# Nanobody variants against Stress-induced-phosphoprotein 1

Target, Stress-induced-phosphoprotein 1 from Strongyloidea (possibly a single domain): MTGENCIKRDPKFVKGYIRKGAVLTAMREWTKAKRAYEDALTIDPSNVEAIEGLRNCFCSNDEDPEKARERALEDPEVQAILRDLGMRLLLEQMSQDPGAVREHLQNPDIAAKLLKLREAGIIQMR

Starting nanobody, numbered sequentially along the chain: QVQLQESGGGLVQPGGSLRLSCAASGTTDSLFATGWYRQAPGKERELVASIVTPAFTSYAESVEGRFTISRDNVKNTLYLQMNSLKPEDTAMYYCRDYSSNSWGQGTQVTVSS

Folding the sequences together gives this model.
Amino acid sequence: MTGENCIKRDPKFVKGYIRKGAVLTAMREWTKAKRAYEDALTIDPSNVEAIEGLRNCFCSNDEDPEKARERALEDPEVQAILRDLGMRLLLEQMSQDPGAVREHLQNPDIAAKLLKLREAGIIQMR
Amino acid sequence: QVQLQESGGGLVQPGGSLRLSCAASGTTDSLFATGWYRQAPGKERELVASIVTPAFTSYAESVEGRFTISRDNVKNTLYLQMNSLKPEDTAMYYCRDYSSNSWGQGTQVTVSS
Repeated sequence: MTGENCIKRDPKFVKGYIRKGAVLTAMREWTKAKRAYEDALTIDPSNVEAIEGLRNCFCSNDEDPEKARERALEDPEVQAILRDLGMRLLLEQMSQDPGAVREHLQNPDIAAKLLKLREAGIIQMR
Repeated sequence: QVQLQESGGGLVQPGGSLRLSCAASGTTDSLFATGWYRQAPGKERELVASIVTPAFTSYAESVEGRFTISRDNVKNTLYLQMNSLKPEDTAMYYCRDYSSNSWGQGTQVTVSS
């Protein structure tokens, strides 16, 4: 039993979809935000907040995460990091053992490179 | 100097599956940052999946859950497994190697309704 039962018991919870859309907009997840607002409009087609939320998604920065990742993969600095054999072996180790990232972050040169890749959206780290 | 050759396209019914291959030649290095693109008639080419070695993948929302990108380091070959195909997936599919900025010639995927 989760603490979210009141939300799940209201199938016409338009405000929940609007809140979800607003959070996703703040995260720059434009496609997901648009879907959340559209779900709200399925329940209440004249909802002013949902209509305005969709308009804001349309008028906001249009950079999709996929286009941002593509641009990052084209970045010569990112490519240089990924071309380095030592970095590629390190990334393979991290994919097999997620806990290994902490040891590598103790080396400042490696940490800077890993953070560059994470900020570019190419890898995920904890 | 890197040359990429796609294969595996064809005609398939909606709901069907295809597996695309992209073989690399002209290099001794493994492909480490690659992606699949598609271009439908009258539309811009779009990135549908990318993989950074060893297995850091990303997918366009329109294909997530249906397409799977993978690679075989021994064969130096990139794959795109395409399941639950829809007519809107009809396009010319291209592979790309980001380090050499090389593109393949493309393989046609047609999903007929």

All structures and binding changes described here were computed, not measured.

## CDR2 and CDR3 against the target's helices

The first variant swapped the binder's Phe56 to Tyr, Tyr59 to Leu, Tyr98 to Arg and Ser99 to Arg. Phe56 had packed on the target's Leu91 and Ile123, and Tyr98 on Leu73, while their backbones hydrogen-bonded to Arg69 and Gln79 respectively. The other two only grazed the target. Relative to the start, the variant was a far poorer predicted binder. It could not be placed reliably, and no single swap could be blamed.

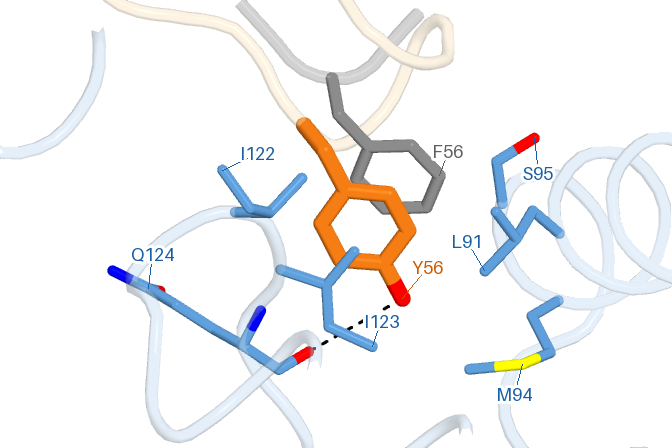
Phe56 to Tyr near the target's Leu91 and Ile123, with the old side chain gray, the new one orange and target residues blue. Here and below, any dashes link polar atoms that lie close in one sampled model; the text counts only contacts that most of the models share.

The next variant combined Phe32 to Tyr, Phe56 to Met, Arg96 to Tyr and Tyr98 to Val. Phe32 had rested on the target's Leu82, Arg83 and Arg88, and Arg96 had formed salt bridges with Glu70 and Glu74. Predicted binding worsened greatly. No dependable pose emerged, perhaps because a charged anchor and several aromatic contacts were altered together.

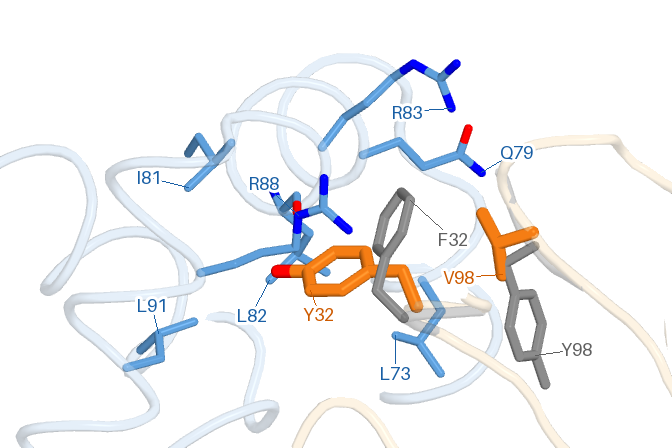
Phe32 to Tyr and Tyr98 to Val, laid onto the earlier design's pose, near the target's Leu73, Leu82 and Arg88.

Pro54 to Val was paired with Tyr98 to Ser. The proline had lain against the target's Leu91 and Glu92, and the tyrosine against Leu73. Computed binding moved downward. Val54 merely brushed Glu92, Ser98 kept the tyrosine's partners, and the binder's Tyr37 lost its hydrogen bond to Glu70. Reduced packing at either position may have contributed.

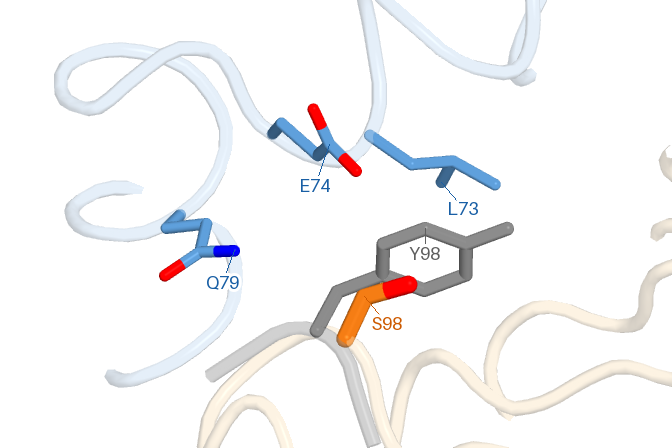
Tyr98 to Ser beside the target's Leu73, Glu74 and Gln79.

Ser50 to Pro and Phe56 to Tyr replaced two residues that had hydrogen-bonded to the target's Arg69. Introducing them was predicted to lower binding. The nanobody shifted, with Pro50 on the target's Leu73 and Tyr56 on Ile123, and both bonds to Arg69 disappeared. Proline cannot donate a hydrogen bond and constrains the backbone, which may have prompted the shift.

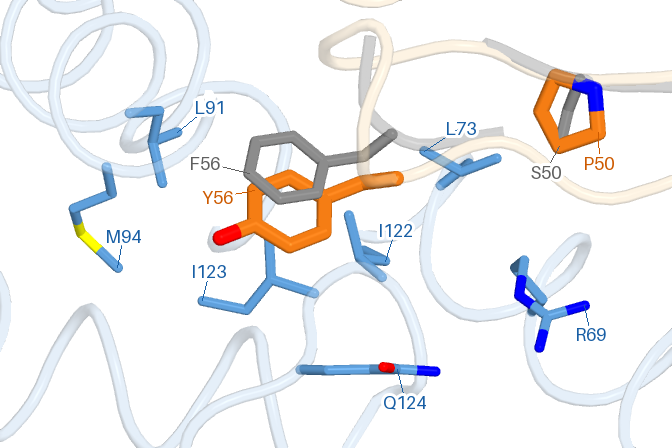
Phe56 to Tyr and Ser50 to Pro among the target's Arg69, Leu73 and Ile123.

## CDR1 and the patch around Leu82

Phe32 to Leu alone changed the side chain lying across the target's Leu82, Arg83 and Arg88. This variant's modelled grip was looser than before. Leu32 still met the arginines but no longer reached Leu82, suggesting that the larger, flat ring filled this patch better.

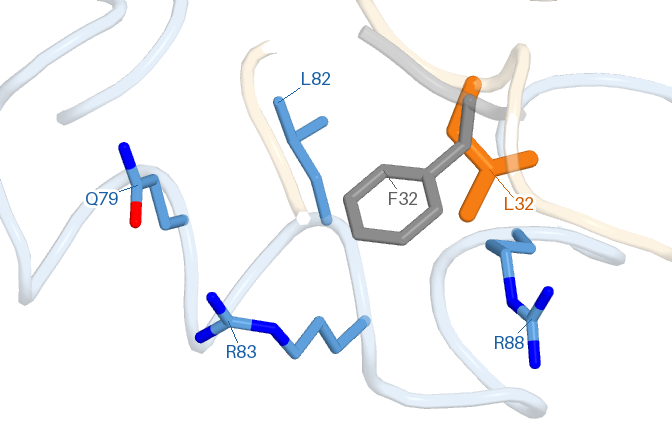
Phe32 to Leu facing the target's Leu82, Arg83 and Arg88.

Phe32 to Gln altered the same contact, together with Asp29 to Ile at a position with no stable target partner. Relative to the starting design, still the best so far, this made a much poorer predicted binder. The model found no convincing complex. A polar amide would be an unlikely substitute for a ring against Leu82, although its effect was not isolated.

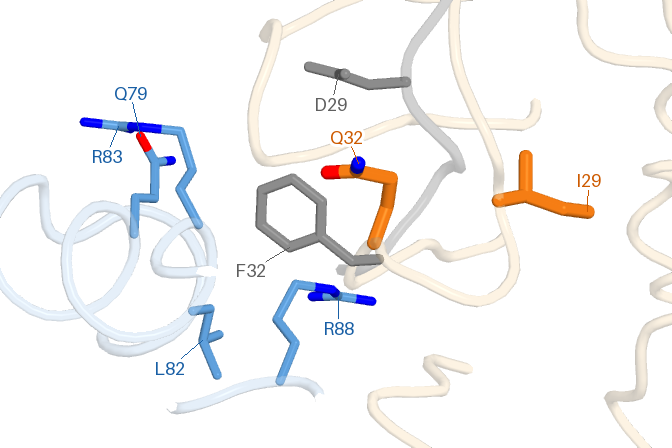
Phe32 to Gln and Asp29 to Ile, with the target's Leu82, Arg83 and Arg88.

Phe32 to Leu returned with Ser50 to Arg, Phe56 to Tyr and Tyr59 to Arg. Ser50 had bonded to the target's Arg69, Phe56 had covered Leu91 and Ile123, and Tyr59 had skimmed Glu66. Predicted binding worsened. In a shifted pose, Arg50 formed a salt bridge with the target's Glu66 but also approached the like-charged Arg69. Tyr56 gained hydrogen bonds to the target's backbone, while the binder's Leu47, Ser58 and Ala60 lost packing. Repulsion and lost packing may have outweighed the new bonds.

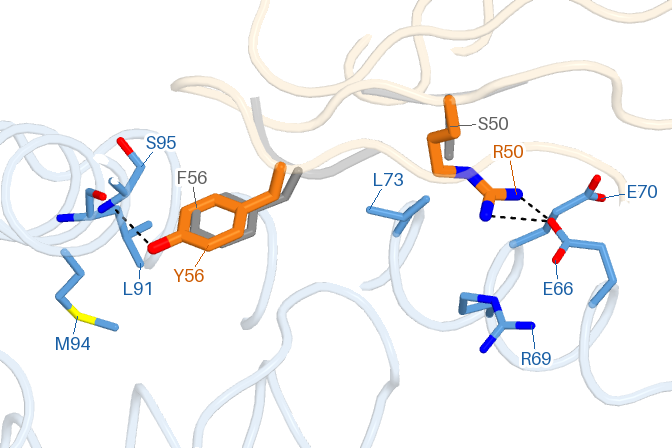
Phe56 to Tyr and Ser50 to Arg near the target's Glu66, Arg69, Leu91 and Ser95.

## The target's loop at Ile122 and Ile123

Phe56 to Asp and Tyr98 to Gly replaced the rings on the target's Leu91 and Ile123 and on Leu73, respectively. Computed binding fell steeply. No pose was trustworthy, plausibly because neither a carboxylate nor glycine could cover these hydrophobic surfaces.

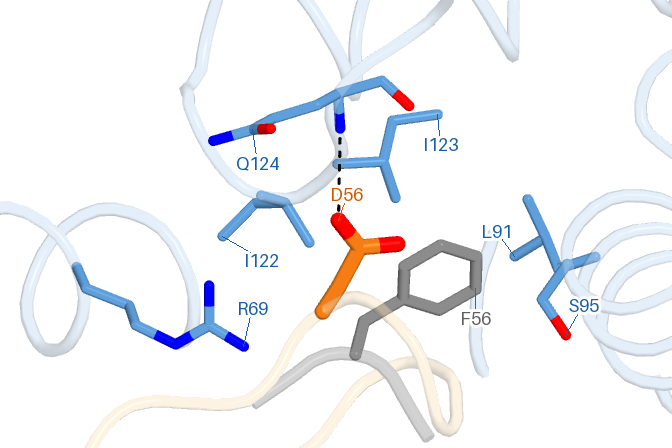
Phe56 to Asp near the target's Leu91, Ile122 and Ile123.

Val52 to Met changed a residue that had nestled against the target's Leu82 and Ile122. Introducing it was predicted to lower binding sharply. The binding mode became uncertain. Both side chains are hydrophobic, so the longer methionine may simply not have fitted.

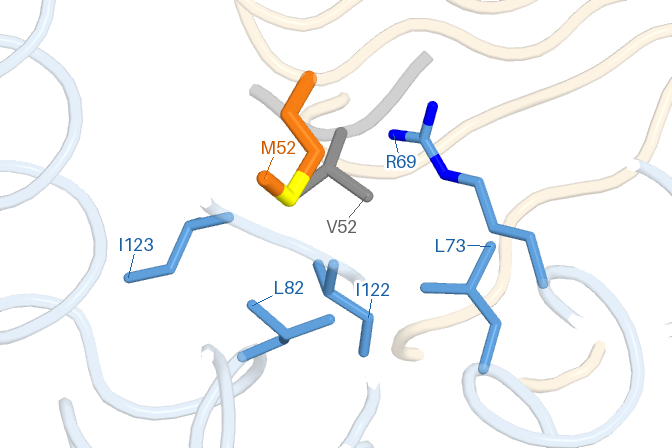
Val52 to Met among the target's Leu73, Leu82 and Ile122.

## CDR3 and the stretch from Leu73 to Arg83

Tyr98 to Phe removed the hydroxyl from the ring resting on the target's Leu73. The modelled grip was tighter than before, and this variant became the best design so far. Phe98 kept the Leu73 contact and the backbone bond to Gln79. Elsewhere, the binder's Ser30 gained a backbone bond to Arg88, and Phe32 and Thr53 reached Leu91, while some other packing was lost. A purely nonpolar ring may have suited this site, though the local contacts did not explain the gain.

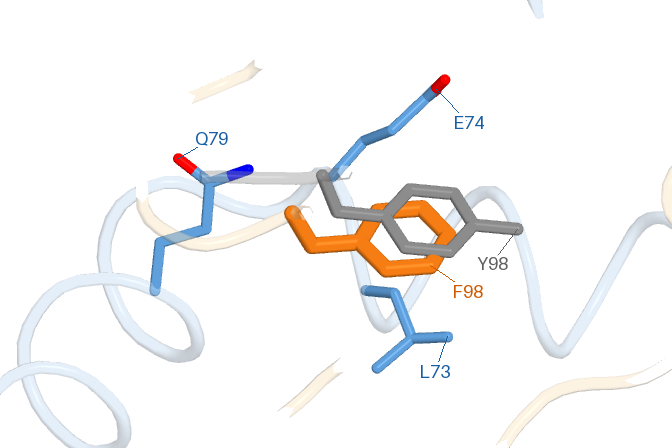
Tyr98 to Phe beside the target's Leu73, Glu74 and Gln79.

On this background came Ser30 to Asp, Phe56 to Trp, Arg96 to Gln and Ser99 to Asn. The serines had made backbone bonds to the target's Arg88 and Arg83, Phe56 had touched Ile123, and Arg96 had paired with Glu74. Relative to the best design so far, the variant was a far poorer predicted binder. Trp56 spread onto the target's Met94 and Ser95, but the salt bridge and both serines' bonds vanished, as did the binder's Thr53 contacts. These losses probably outweighed the added packing.

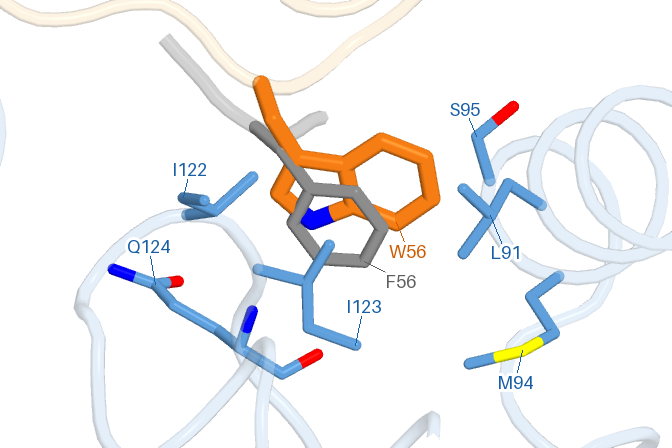
Phe56 to Trp near the target's Met94, Ser95 and Ile123.

Asp29 to Glu and Ser99 to Leu were tried next. Asp29 had no lasting contact, and Ser99 had bonded through its backbone to the target's Arg83. Predicted binding improved, and both swaps were carried forward. Leu99 kept that bond and added packing on the target's Gln79, Leu82 and Arg83, while Glu29 remained unengaged. The added nonpolar surface was the likelier cause, although the swaps were not tested separately.

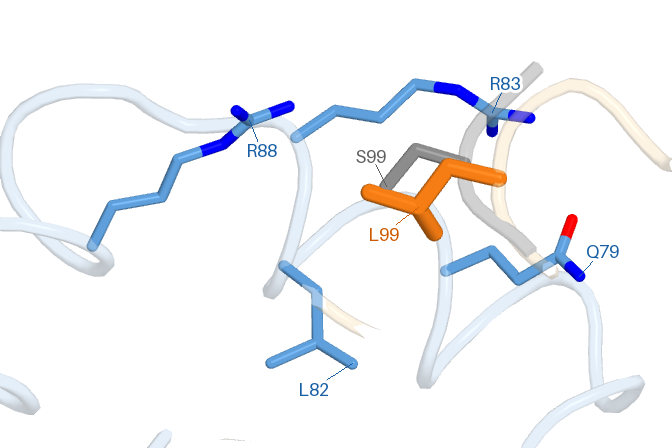
Ser99 to Leu against the target's Gln79, Leu82 and Arg83.

## CDR2 and the helix from Pro65 to Arg69

The next variant combined Pro54 to Ser, Phe56 to Ile, Ser58 to Phe and Ser100 to Arg. Pro54 had grazed the target's Glu92 and Ser95, Phe56 had contacted Arg69 and Ile123, and Ser58 had bonded to Glu66 and touched Arg69. Ser100 had no steady partner. Computed binding moved upward, and all four swaps entered the best design so far. Ile56 packed on the target's Ile122 and Ile123, and Phe58 lay across Pro65, Glu66 and Arg69, whereas Ser54 and Arg100 made little or no contact. Broader packing may have more than repaid the lost hydrogen bonds.

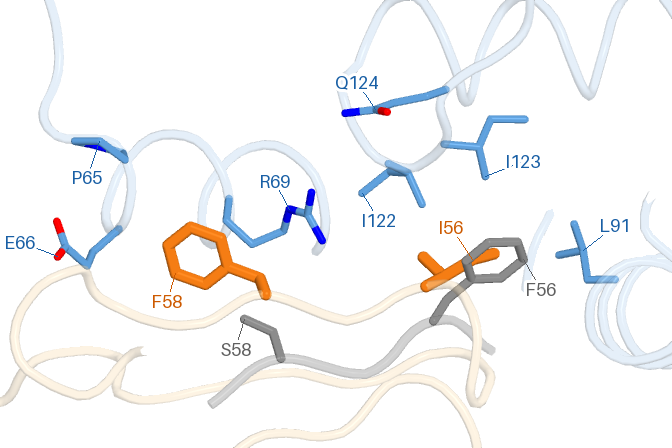
Phe56 to Ile and Ser58 to Phe with the target's Pro65, Glu66, Arg69, Ile122 and Ile123.

Phe32 to Tyr, Phe58 to Tyr and Phe98 to Tyr added hydroxyls to the rings on the target's Leu82, Pro65 and Leu73, respectively. They came with Thr53 to Pro, where the threonine had packed on Leu91 and Glu92 and bonded to Ser95. Introducing this set was predicted to lower binding greatly. Tyr58 and Tyr98 retained their contacts, and Tyr58 added a bond to the target's Glu66 backbone. However, Tyr32 kept only Arg88 and Pro53 disengaged, so lost packing around the target's Leu91 was a likely contributor.

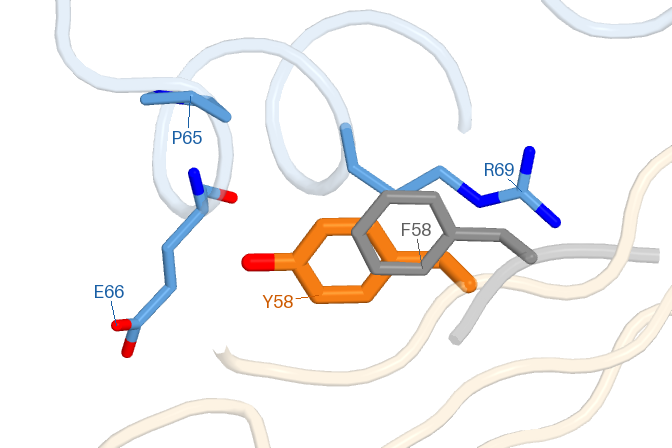
Phe58 to Tyr beside the target's Pro65, Glu66 and Arg69.

Phe58 to Asn and Leu99 to Thr changed the residues covering the target's Pro65, Glu66 and Arg69 and its Gln79, Leu82 and Arg83. The modelled grip was much looser than before. Asn58 retained only Arg69, and Thr99 no longer reached Gln79. The smaller, more polar side chains apparently covered too little of these patches.

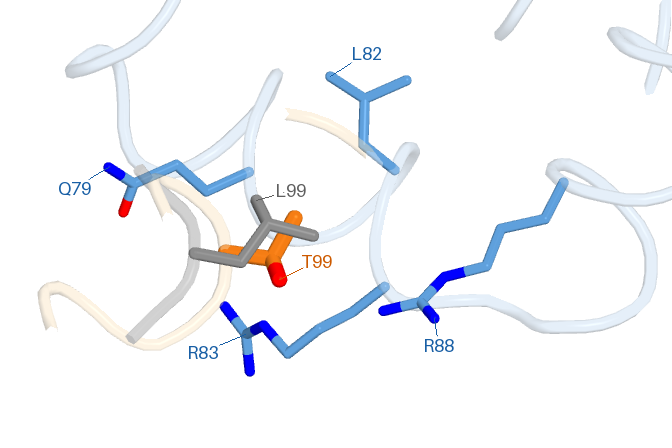
Leu99 to Thr near the target's Gln79, Leu82 and Arg83.

## The target's Ser95 and the glutamates

Ala55 to Ser added a hydroxyl to a residue touching the target's Ser95. Relative to the best design so far, it made a roughly equivalent predicted binder and was not kept. Ser55 gained a hydrogen bond to Ser95, which may have done little more than replace bonds to water.

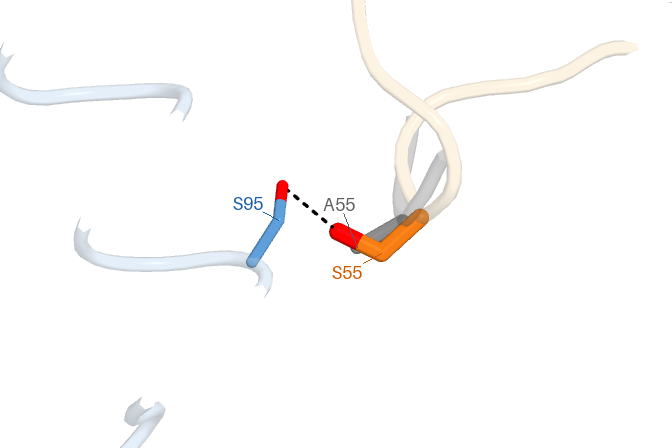
Ala55 to Ser next to the target's Ser95.

Arg96 to Asp reversed the charge that had paired with the target's Glu70 and Glu74. Predicted binding worsened severely. No credible pose remained, most likely because attraction to the glutamates had turned into repulsion.

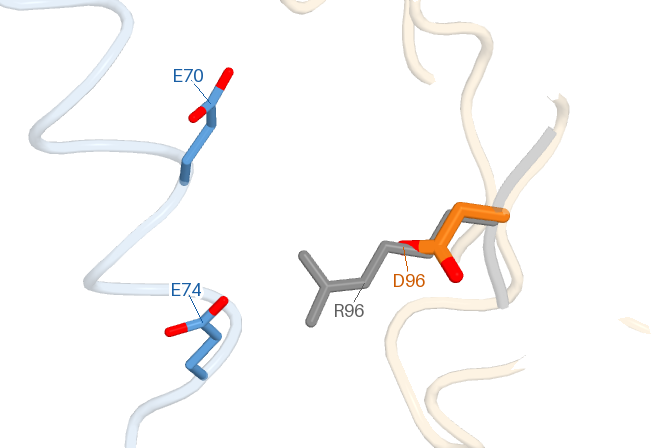
Arg96 to Asp facing the target's Glu70 and Glu74.

Thr53 to Val was combined with Phe98 to Tyr. Thr53 had touched the target's Leu91 and Glu92 and bonded to Ser95, and Phe98 had rested on Leu73. Computed binding moved downward. Val53 packed on the target's Arg88, Leu91 and Glu92 but lacked the hydroxyl for Ser95, while Tyr98 kept the same partners. The lost bond may have mattered, but tyrosine had already fared worse than phenylalanine at position 98.

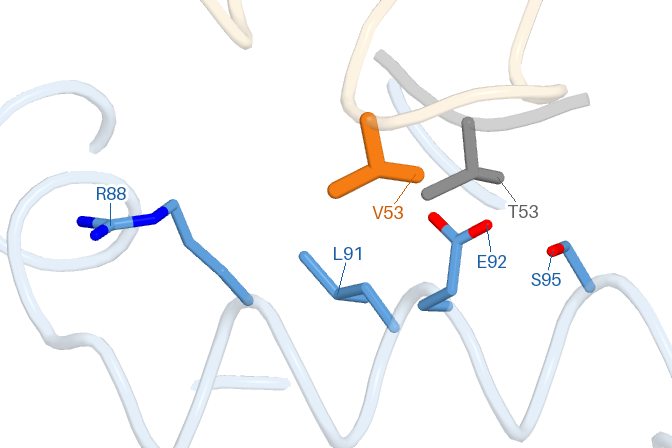
Thr53 to Val among the target's Arg88, Leu91, Glu92 and Ser95.

## The resulting design

The best design overall carried Asp29 to Glu, Pro54 to Ser, Phe56 to Ile, Ser58 to Phe, Tyr98 to Phe, Ser99 to Leu and Ser100 to Arg. It was predicted to bind far better than the start, with a confidently modelled interface.

Final sequence: QVQLQESGGGLVQPGGSLRLSCAASGTTESLFATGWYRQAPGKERELVASIVTSAITFYAESVEGRFTISRDNVKNTLYLQMNSLKPEDTAMYYCRDFLRNSWGQGTQVTVSS

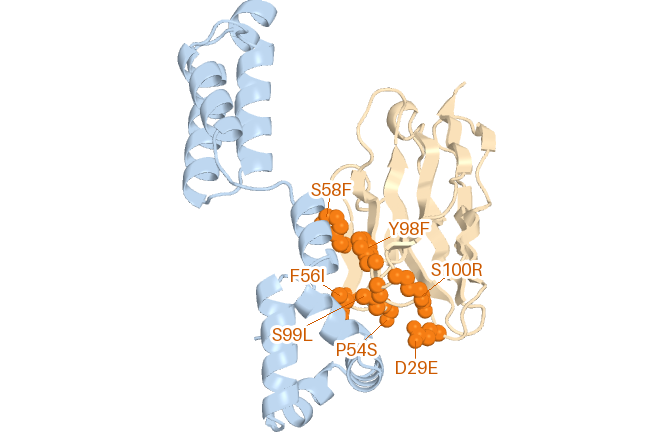
The whole final complex, with the target pale blue, the binder pale orange and side chains that differ from the start as orange spheres.

## What the target wants from a binder

The predictions favored nonpolar side chains fitted to individual patches. Single swaps supported the binder's Phe32 on the target's Leu82, Arg88 and Leu91, Phe98 on Leu73, and a compact valine at position 52. Combined swaps supported Ile56 on Ile122 and Ile123, Phe58 along Pro65, Glu66 and Arg69, and Leu99 on Gln79, Leu82 and Arg83.

Among polar contacts, the predictions favored a positive side chain at binder position 96, facing the target's Glu70 and Glu74, and less certainly Thr53 bonded to Ser95. The framework's Tyr37 bonded to the target's Glu70 and its Arg71 paired with Glu92, but neither was varied.

The predictions disfavored a negative charge at binder position 96, methionine at 52, leucine at 32 and a ring hydroxyl at 98. Proline at 50 or 53, arginine at 50, and small polar replacements for Phe58 and Leu99 also accompanied losses, though only in combination. An extra hydrogen bond alone, as at position 55, brought no predicted benefit.